The starting design is a 119-residue nanobody (VHH) modelled against the DNA-binding domain-containing protein of the methylated-DNA-[protein]-cysteine S-methyltransferase family from Crenobacter cavernae. It sits against a helix and a neighbouring loop of the target, using all three CDRs and part of its framework. All structures and effects described here come from computational prediction, and none has been confirmed by experiment.

Target sequence: MTLPNDFTARLAAQLAAVPEGRVVSYGQLSELAGRPRHARHVGQWLKHLPEASGLPWQRVVASDGTIPERGEGRADWQRMLLEEEGVPFKRDGRVDMTLARWIPEG

Starting nanobody: QVQLQESGGGLVQAGGSLRLSCAASGITFSNKALAWYRQTPGKQRERIAIILPGGNPIYVDSVKGRFTISRDDAKNTMYLQMNSLIPEDTAVYYCNLMMMEGGRLIRFWGRGTQVTVSS

Backbone model:
């Protein structure tokens, strides 16, 4: 991979820690993994996650709560997964980040 | 008329394996998401695995590495391979088929199959 092994390992660890019913932004996950302002790299990493990874990729959204369309209706499926977890949504279809954003302890 | 039929449930000793199947009639699996849920008495039904139309299975932590969801769209059948079973896996297991029409989610459920894991 073009990203350092330690960054990728920390991304996976932080993503795995996001609780059901909560979300993080791409930028937030980048920061939690120790490399602020690497949101684009997080997006690329998520796009290429192995099918068997089992990581809760659905819990990563844009900072304003937008679920980007990635083709093949994947935004609709991601929204469905988050709704099933009880993630609150605004009337315009964005995740309500005020209510849903994960705030890790410590 | 859409019907989902689970099979493969039963009694198994701890450490054992089972393979659940879900076959559909009246609907095809193509472009559908498929999931396995389970429910124990007095608890809410829990999604344990989901597989989207293009693949991409997602598991809850309690089954990762032990359970594998798969789909064979040509046979209109979904599977759940359950390995290293523990008594906590005892539950009724439900097949769930999901489709999107204009952004609206439509679900179909099977009747469930009992899995009992003895210690």
């Amino acid at each position: 991979m073009t990203l350092p092994n330690d960054f990728t390992a920390r991304l996976a660890a932080q993503l795995a820690a996001v609780p059901e019913g909560r979300v993080v932004s791409y930028g937030q996950l980048s920061e939690l993994a120790g490399r602020p302002r690497h949101a684009r790299h997080v997006g690329q990493w998520l796009k290429h996650l192995p099918e068997a990874s089992g990581l809760p990729w659905q819990r990563v959204v844009a900072s304003d709560g937008t679920i980007p369309e990635r083709g093949e209706g994947r935004a609709d499926w991601q929204r469905m997964l988050l709704e099933e977890e009880g993630v609150p949504f605004k009337r315009d279809g964005r995740v309500d980040m005020t209510l849903a954003r994960w705030i890790p302890e410590g | 008329q859409v019907q989902l039929q689970e099979s493969g449930g039963g009694l198994v000793q701890a450490g054992g394996s089972l393979r659940l199947s879900c076959a559909a009639s009246g609907i095809t699996f193509s472009n559908k998401a498929l999931a396995w849920y389970r429910q124990t008495p007095g608890k809410q039904r829990e999604r344990i695995a989901i597989i989207l139309p293009g693949g991409n299975p997602i598991y809850v932590d309690s089954v990762k590495g032990r359970f594998t969801i798969s789909r064979d769209d040509a046979k209109n059948t979904m599977y759940l391979q359950m390995n290293s079973l523990i008594p906590e896996d005892t539950a009724v297991y439900y097949c769930n088929l999901m489709m999107m029409e204009g952004g609206r989610l439509i679900r179909f459920w099977g009747r469930g199959t009992q899995v009992t894991v003895s210690s």

Numbering runs sequentially along each chain and follows no antibody scheme. The binder's A33, L52, P53, M98, M100 and L105 gather around the target's W77, while its I50 and I58 rest on target L81. Binder residues Y37, R47 and R107 make polar contacts with target E84. Every change below is in the binder, and each mutant is made from, and compared with, the best design so far.

The first mutant is A33→I + I58→F. A33 in CDR1 lies against target W77, and I58 in CDR2 against target W57 and L81. The pair is predicted to weaken binding. No reliable pose emerges, so the larger side chains may crowd the interface, but neither can be singled out.

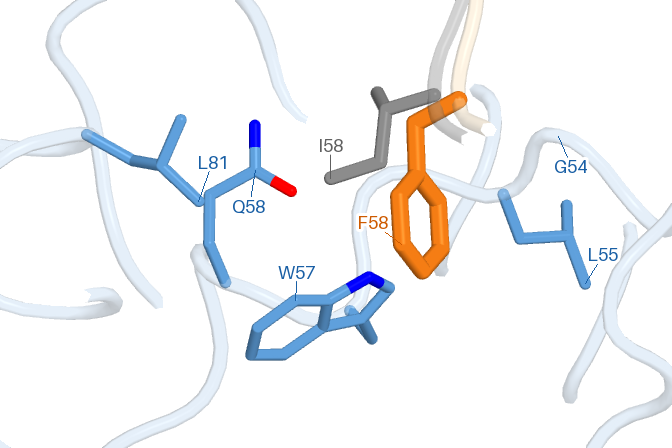
I58→F overlaid on the earlier pose near target W57, Q58 and L81, with the old side chain gray, the new one orange and target residues blue. Throughout, dashed lines are the polar contacts of just the one model drawn; the description keeps to bonds found in a majority of the models.

L52→F + M98→F puts rings in place of a CDR2 leucine touching target W57 and W77 and a CDR3 methionine touching target W77 and M80. Predicted affinity is lower, and the placement of the binder becomes uncertain. Rigid rings may fit around W77 less easily than flexible chains.

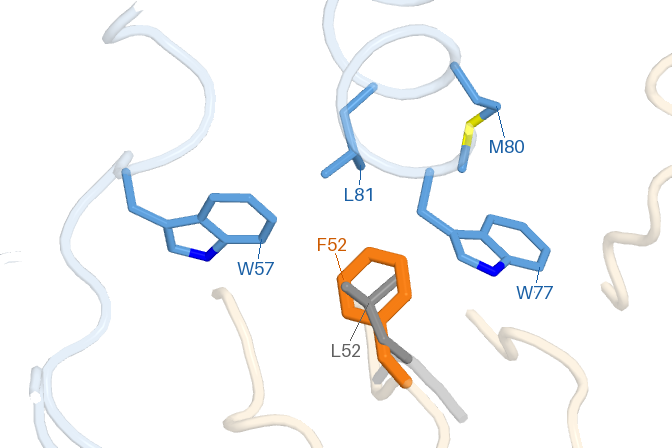
L52→F overlaid on the earlier pose, with target W57, W77, M80 and L81.

In P53→V + M99→F, the CDR2 proline packs against target W77, which the CDR3 methionine only grazes. This mutant is a far poorer predicted binder, with no dependable pose. Proline restricts the backbone, so losing it could loosen the loop, though the phenylalanine may equally be responsible.

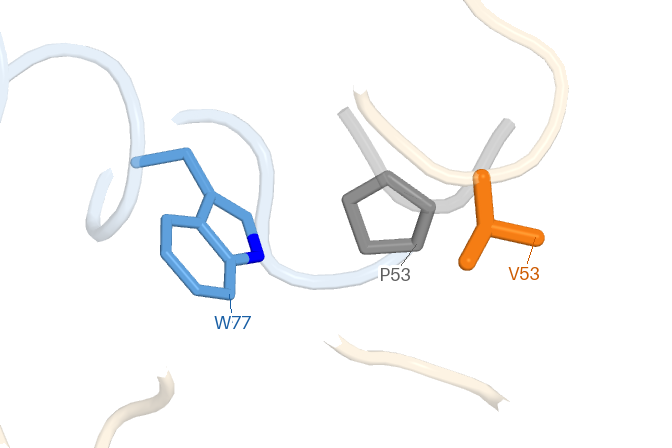
P53→V overlaid on the earlier pose beside target W77.

M98→K acts alone on the methionine that lies against target W77 and M80. It is predicted to strengthen binding and is carried forward. The lysine keeps that packing and adds a salt bridge to target E84, although binder Y37 loses its hydrogen bond to the same glutamate. Lysine probably suits the spot because its hydrocarbon stem can stand in for methionine while its charged tip reaches the acid.

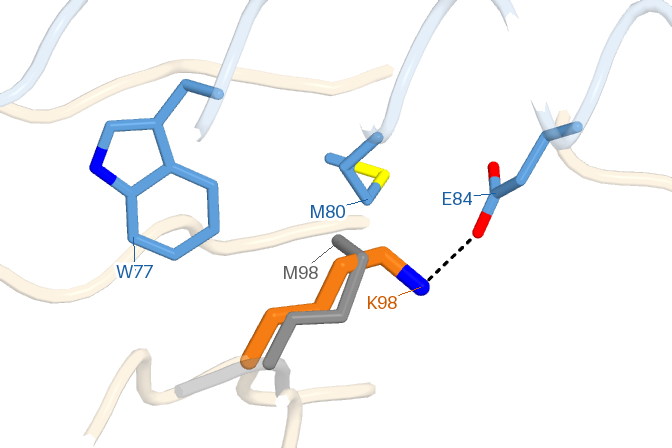
M98→K with target W77, M80 and E84.

N56→R + P57→I changes adjacent CDR2 residues. N56 only skims target E51, W57 and R74, and P57 rests on E51. Together the changes are expected to reduce affinity. The pose is too uncertain for contacts to explain why.

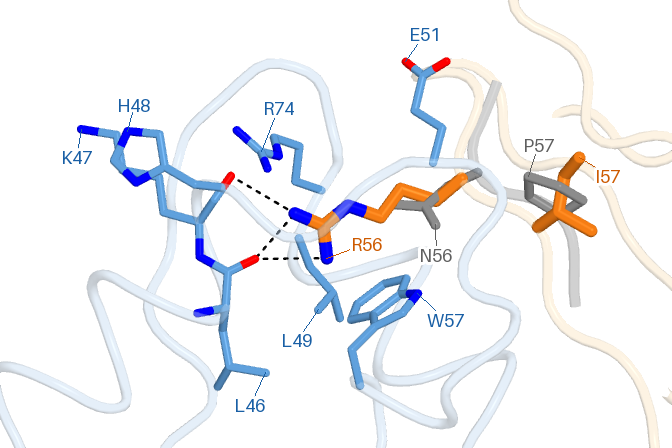
N56→R + P57→I near target L46, K47, E51, W57 and R74.

P57→I + I58→L replaces the same proline on target E51, along with the isoleucine on target W57 and L81. Predicted affinity is higher, and both changes join K98 in the best design so far. I57 forms a backbone-to-backbone hydrogen bond with E51, and L58 keeps the old packing partners. Elsewhere, binder Y37 regains its bond to target E84, binder K64 bonds to the backbone of target G54, and binder L105 settles against target W77. Removing proline frees a backbone NH, which may enable the bond to E51, but the credit belongs to the pair.

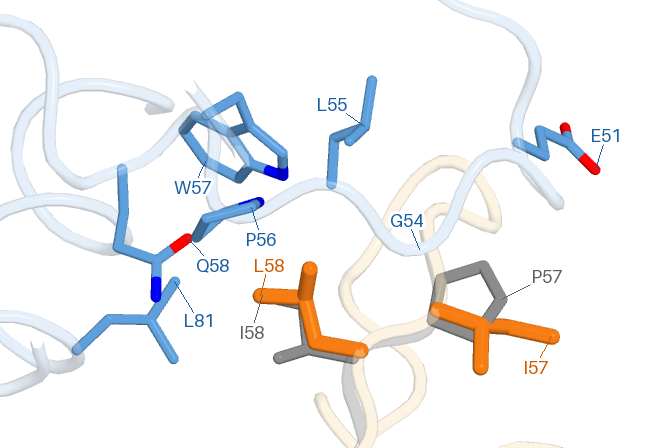
P57→I + I58→L with target E51, G54, W57 and L81.

Next comes N56→R + M100→L. By now N56 hydrogen-bonds to and packs against target W57, while M100 in CDR3 lies on target D76 and W77. The combination is predicted to impair binding severely. R56 stays against W57 and bonds to the backbone of target L46, but sits near the positive charge of target R74. L100 keeps the methionine's partners. Charge repulsion or a poorer fit of the branched leucine could be the cause.

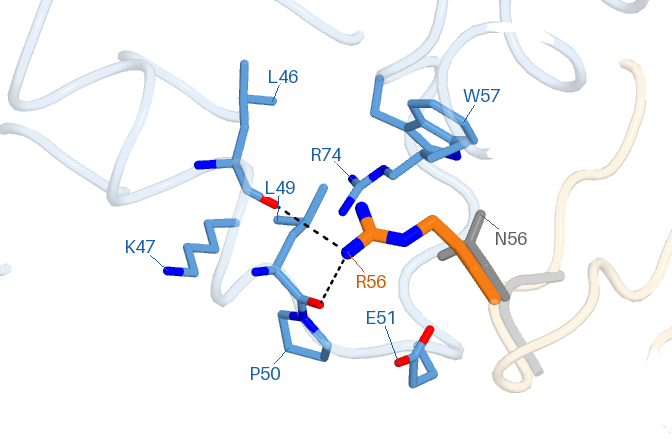
N56→R among target L46, K47, E51, W57 and R74.

I50→V + R107→F shortens a CDR2 residue on target L81 and replaces a CDR3 arginine that forms a salt bridge with target E84. Predicted affinity is much lower, and no trustworthy pose is found. Phenylalanine cannot pair with a charge and valine has less reach, so either loss might matter.

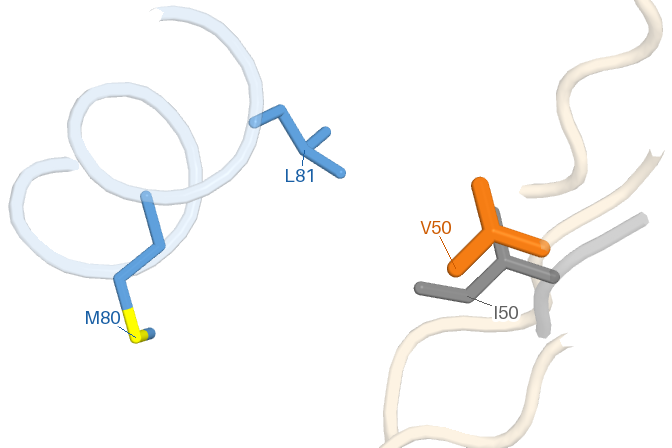
I50→V beside target M80 and L81.

P53→M + M99→W revisits the proline on target W77 and the methionine at that ring's margin. The changes are expected to reduce affinity sharply. Again the binder has no clear placement, and lost loop rigidity cannot be separated from added bulk at position 99.

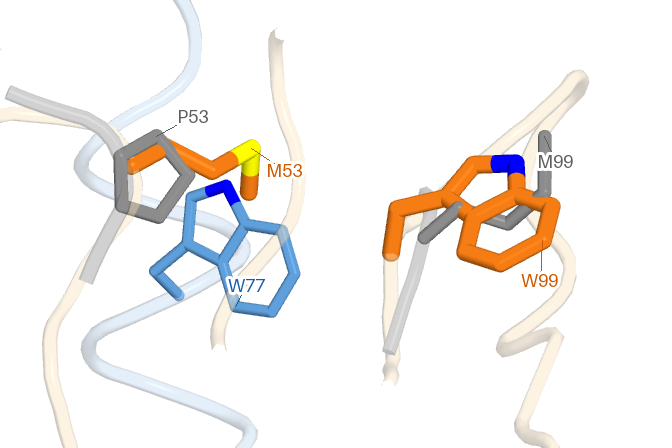
P53→M + M99→W overlaid on the earlier pose beside target W77.

G54→E + N56→R alters the binder's CDR2 glycine, which only brushes target E51, and the asparagine bonded to target W57. The result is a better predicted binder, and both changes are kept. R56 hydrogen-bonds to the backbones of target L46 and K47 and packs on E51 and W57, while binder L52 now also reaches target L81. E54 itself makes little contact. Its negative charge may ease the continuing closeness of R56 to target R74, which would fit the arginine's poorer showing with other partners, though neither change is tested alone.

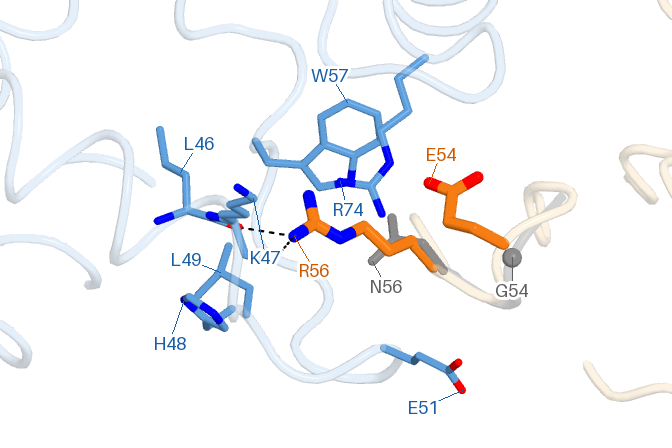
G54→E + N56→R with target L46, K47, E51, W57 and R74.

R107→K swaps one positive residue for another at the salt bridge to target E84. Predicted affinity is essentially unchanged, and the arginine stays. K107 makes no lasting contact and binder K98 also loses its bridge, while binder Y37 gains packing on E84. The contacts do not explain why these losses cost so little.

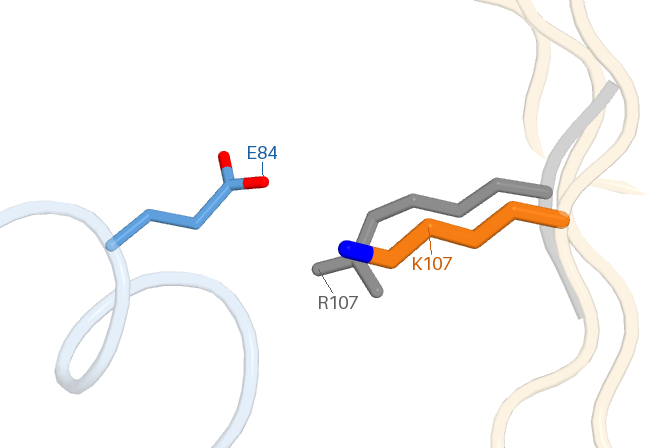
R107→K near target E84.

L58→Y + M99→I replaces the leucine on target W57 and L81 and the methionine that skims target W77. This is predicted to weaken binding greatly. Y58 leaves those partners to pack on target P56 and hydrogen-bond to target R59, and binder L52 loses touch with L81. I99 remains peripheral. The new contacts may be a poor trade for the hydrophobic packing given up.

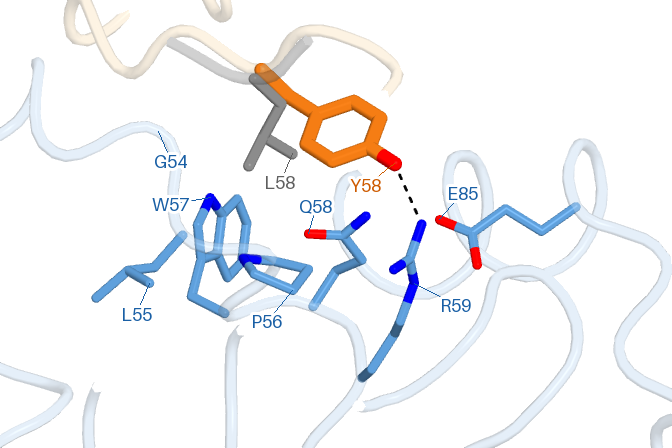
L58→Y with target P56, W57, Q58 and R59.

L52→I + L58→V changes two leucines that both touch target W57 and L81, with L52 also on target W77. Predicted affinity is far lower. I52 keeps both tryptophans and V58 lies on target W57 and Q58, but neither reaches L81. Binder K64 gains packing on target G54. Side chains that branch close to the backbone seem, as a pair, to leave L81 less well covered.

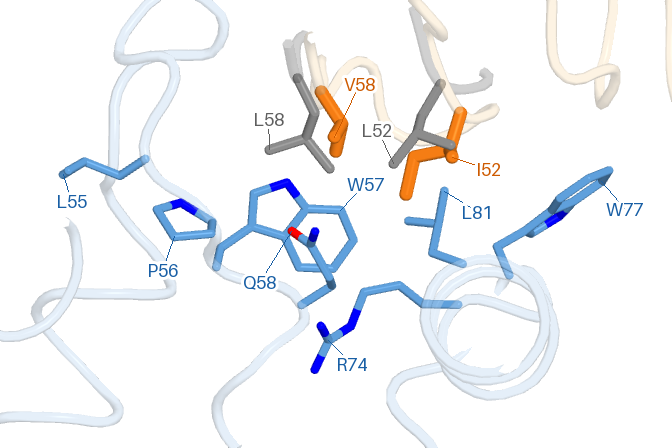
L52→I + L58→V with target W57, Q58, W77 and L81.

G103→N adds a side chain to a CDR3 glycine that hardly meets target D76. It is predicted to impair binding. The asparagine gains no real contact, and binder L52 slips off target L81. Glycine may allow a loop shape that helps seat the binder, though the local contacts give no explanation.

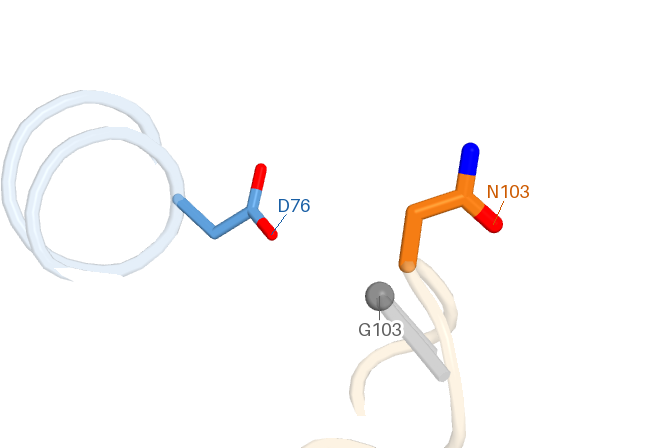
G103→N near target D76.

In R56→K + M99→H, the arginine bonds to the backbones of target L46 and K47 and packs on E51 and W57, while the methionine only grazes target W77. The mutant is a much poorer predicted binder. K56 remains on W57 and close to target R74 but loses the backbone bonds and the E51 packing, and binder L58 comes off W57. H99 still makes little contact. Lysine plausibly keeps the repulsion without arginine's broad hydrogen-bonding head, although the histidine may contribute.

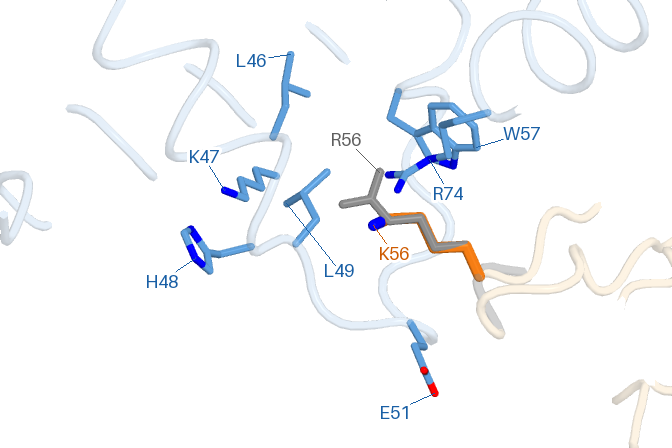
R56→K with target L46, K47, E51, W57 and R74.

E54→K + K98→V reverses the charge of a residue lying loosely near target E51, W57 and R74, and replaces the lysine that packs on target W77 and M80 and bridges to E84. The pair is expected to reduce affinity markedly. The binder adopts a different pose, in which K54 packs on E84 and makes a backbone hydrogen bond with it, while V98 keeps W77 and M80 without a salt bridge. The altered charges may have unsettled the earlier arrangement.

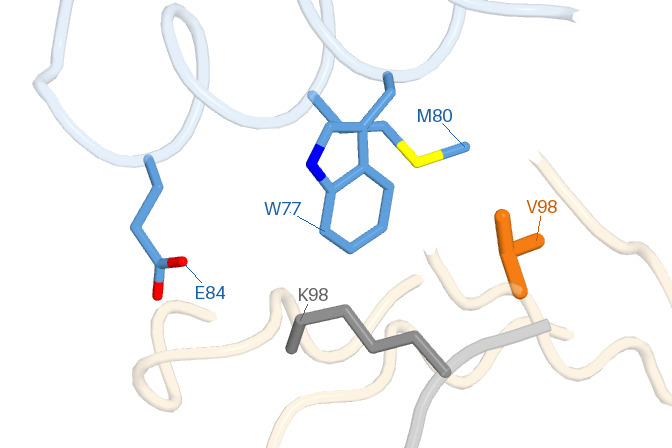
K98→V with target W77, M80 and E84.

The best design overall carries G54→E + N56→R + P57→I + I58→L + M98→K. Its predicted affinity is much higher than that of the start, and its modelled interface is moderately confident.

Final nanobody: QVQLQESGGGLVQAGGSLRLSCAASGITFSNKALAWYRQTPGKQRERIAIILPEGRILYVDSVKGRFTISRDDAKNTMYLQMNSLIPEDTAVYYCNLKMMEGGRLIRFWGRGTQVTVSS

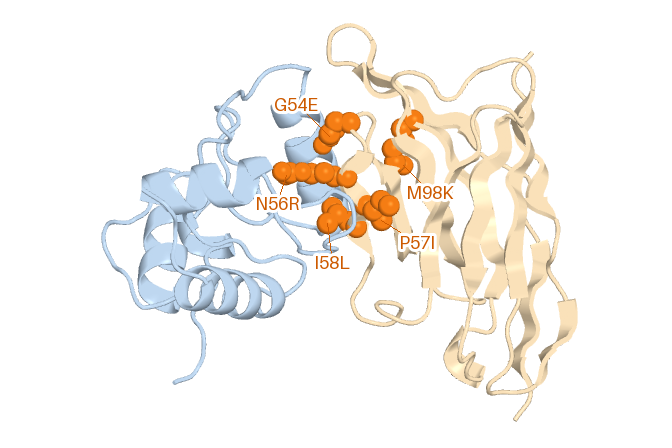
The final complex, with the target pale blue, the binder pale orange and the side chains that differ from the start as orange spheres.

For this target, the predictions favor a nonpolar, non-aromatic cover over W57, W77 and L81, supplied by binder A33, I50, L52, P53, L58, M100 and L105. Target E84 is met by binder Y37, R47 and R107, and by a lysine at position 98 that combines packing with charge, the only gain traced to a single change. Along the target's L46 to E51 stretch, they favor backbone hydrogen bonds from binder R56, accompanied by E54, and from I57, accompanied by L58. They disfavor aromatic rings at binder positions 52, 58 and 98, shorter side chains over target L81, lysine at 56, and replacement of P53, M99 or G103. Apart from G103, these cautions come from paired changes, so they apply most firmly to the combinations tried.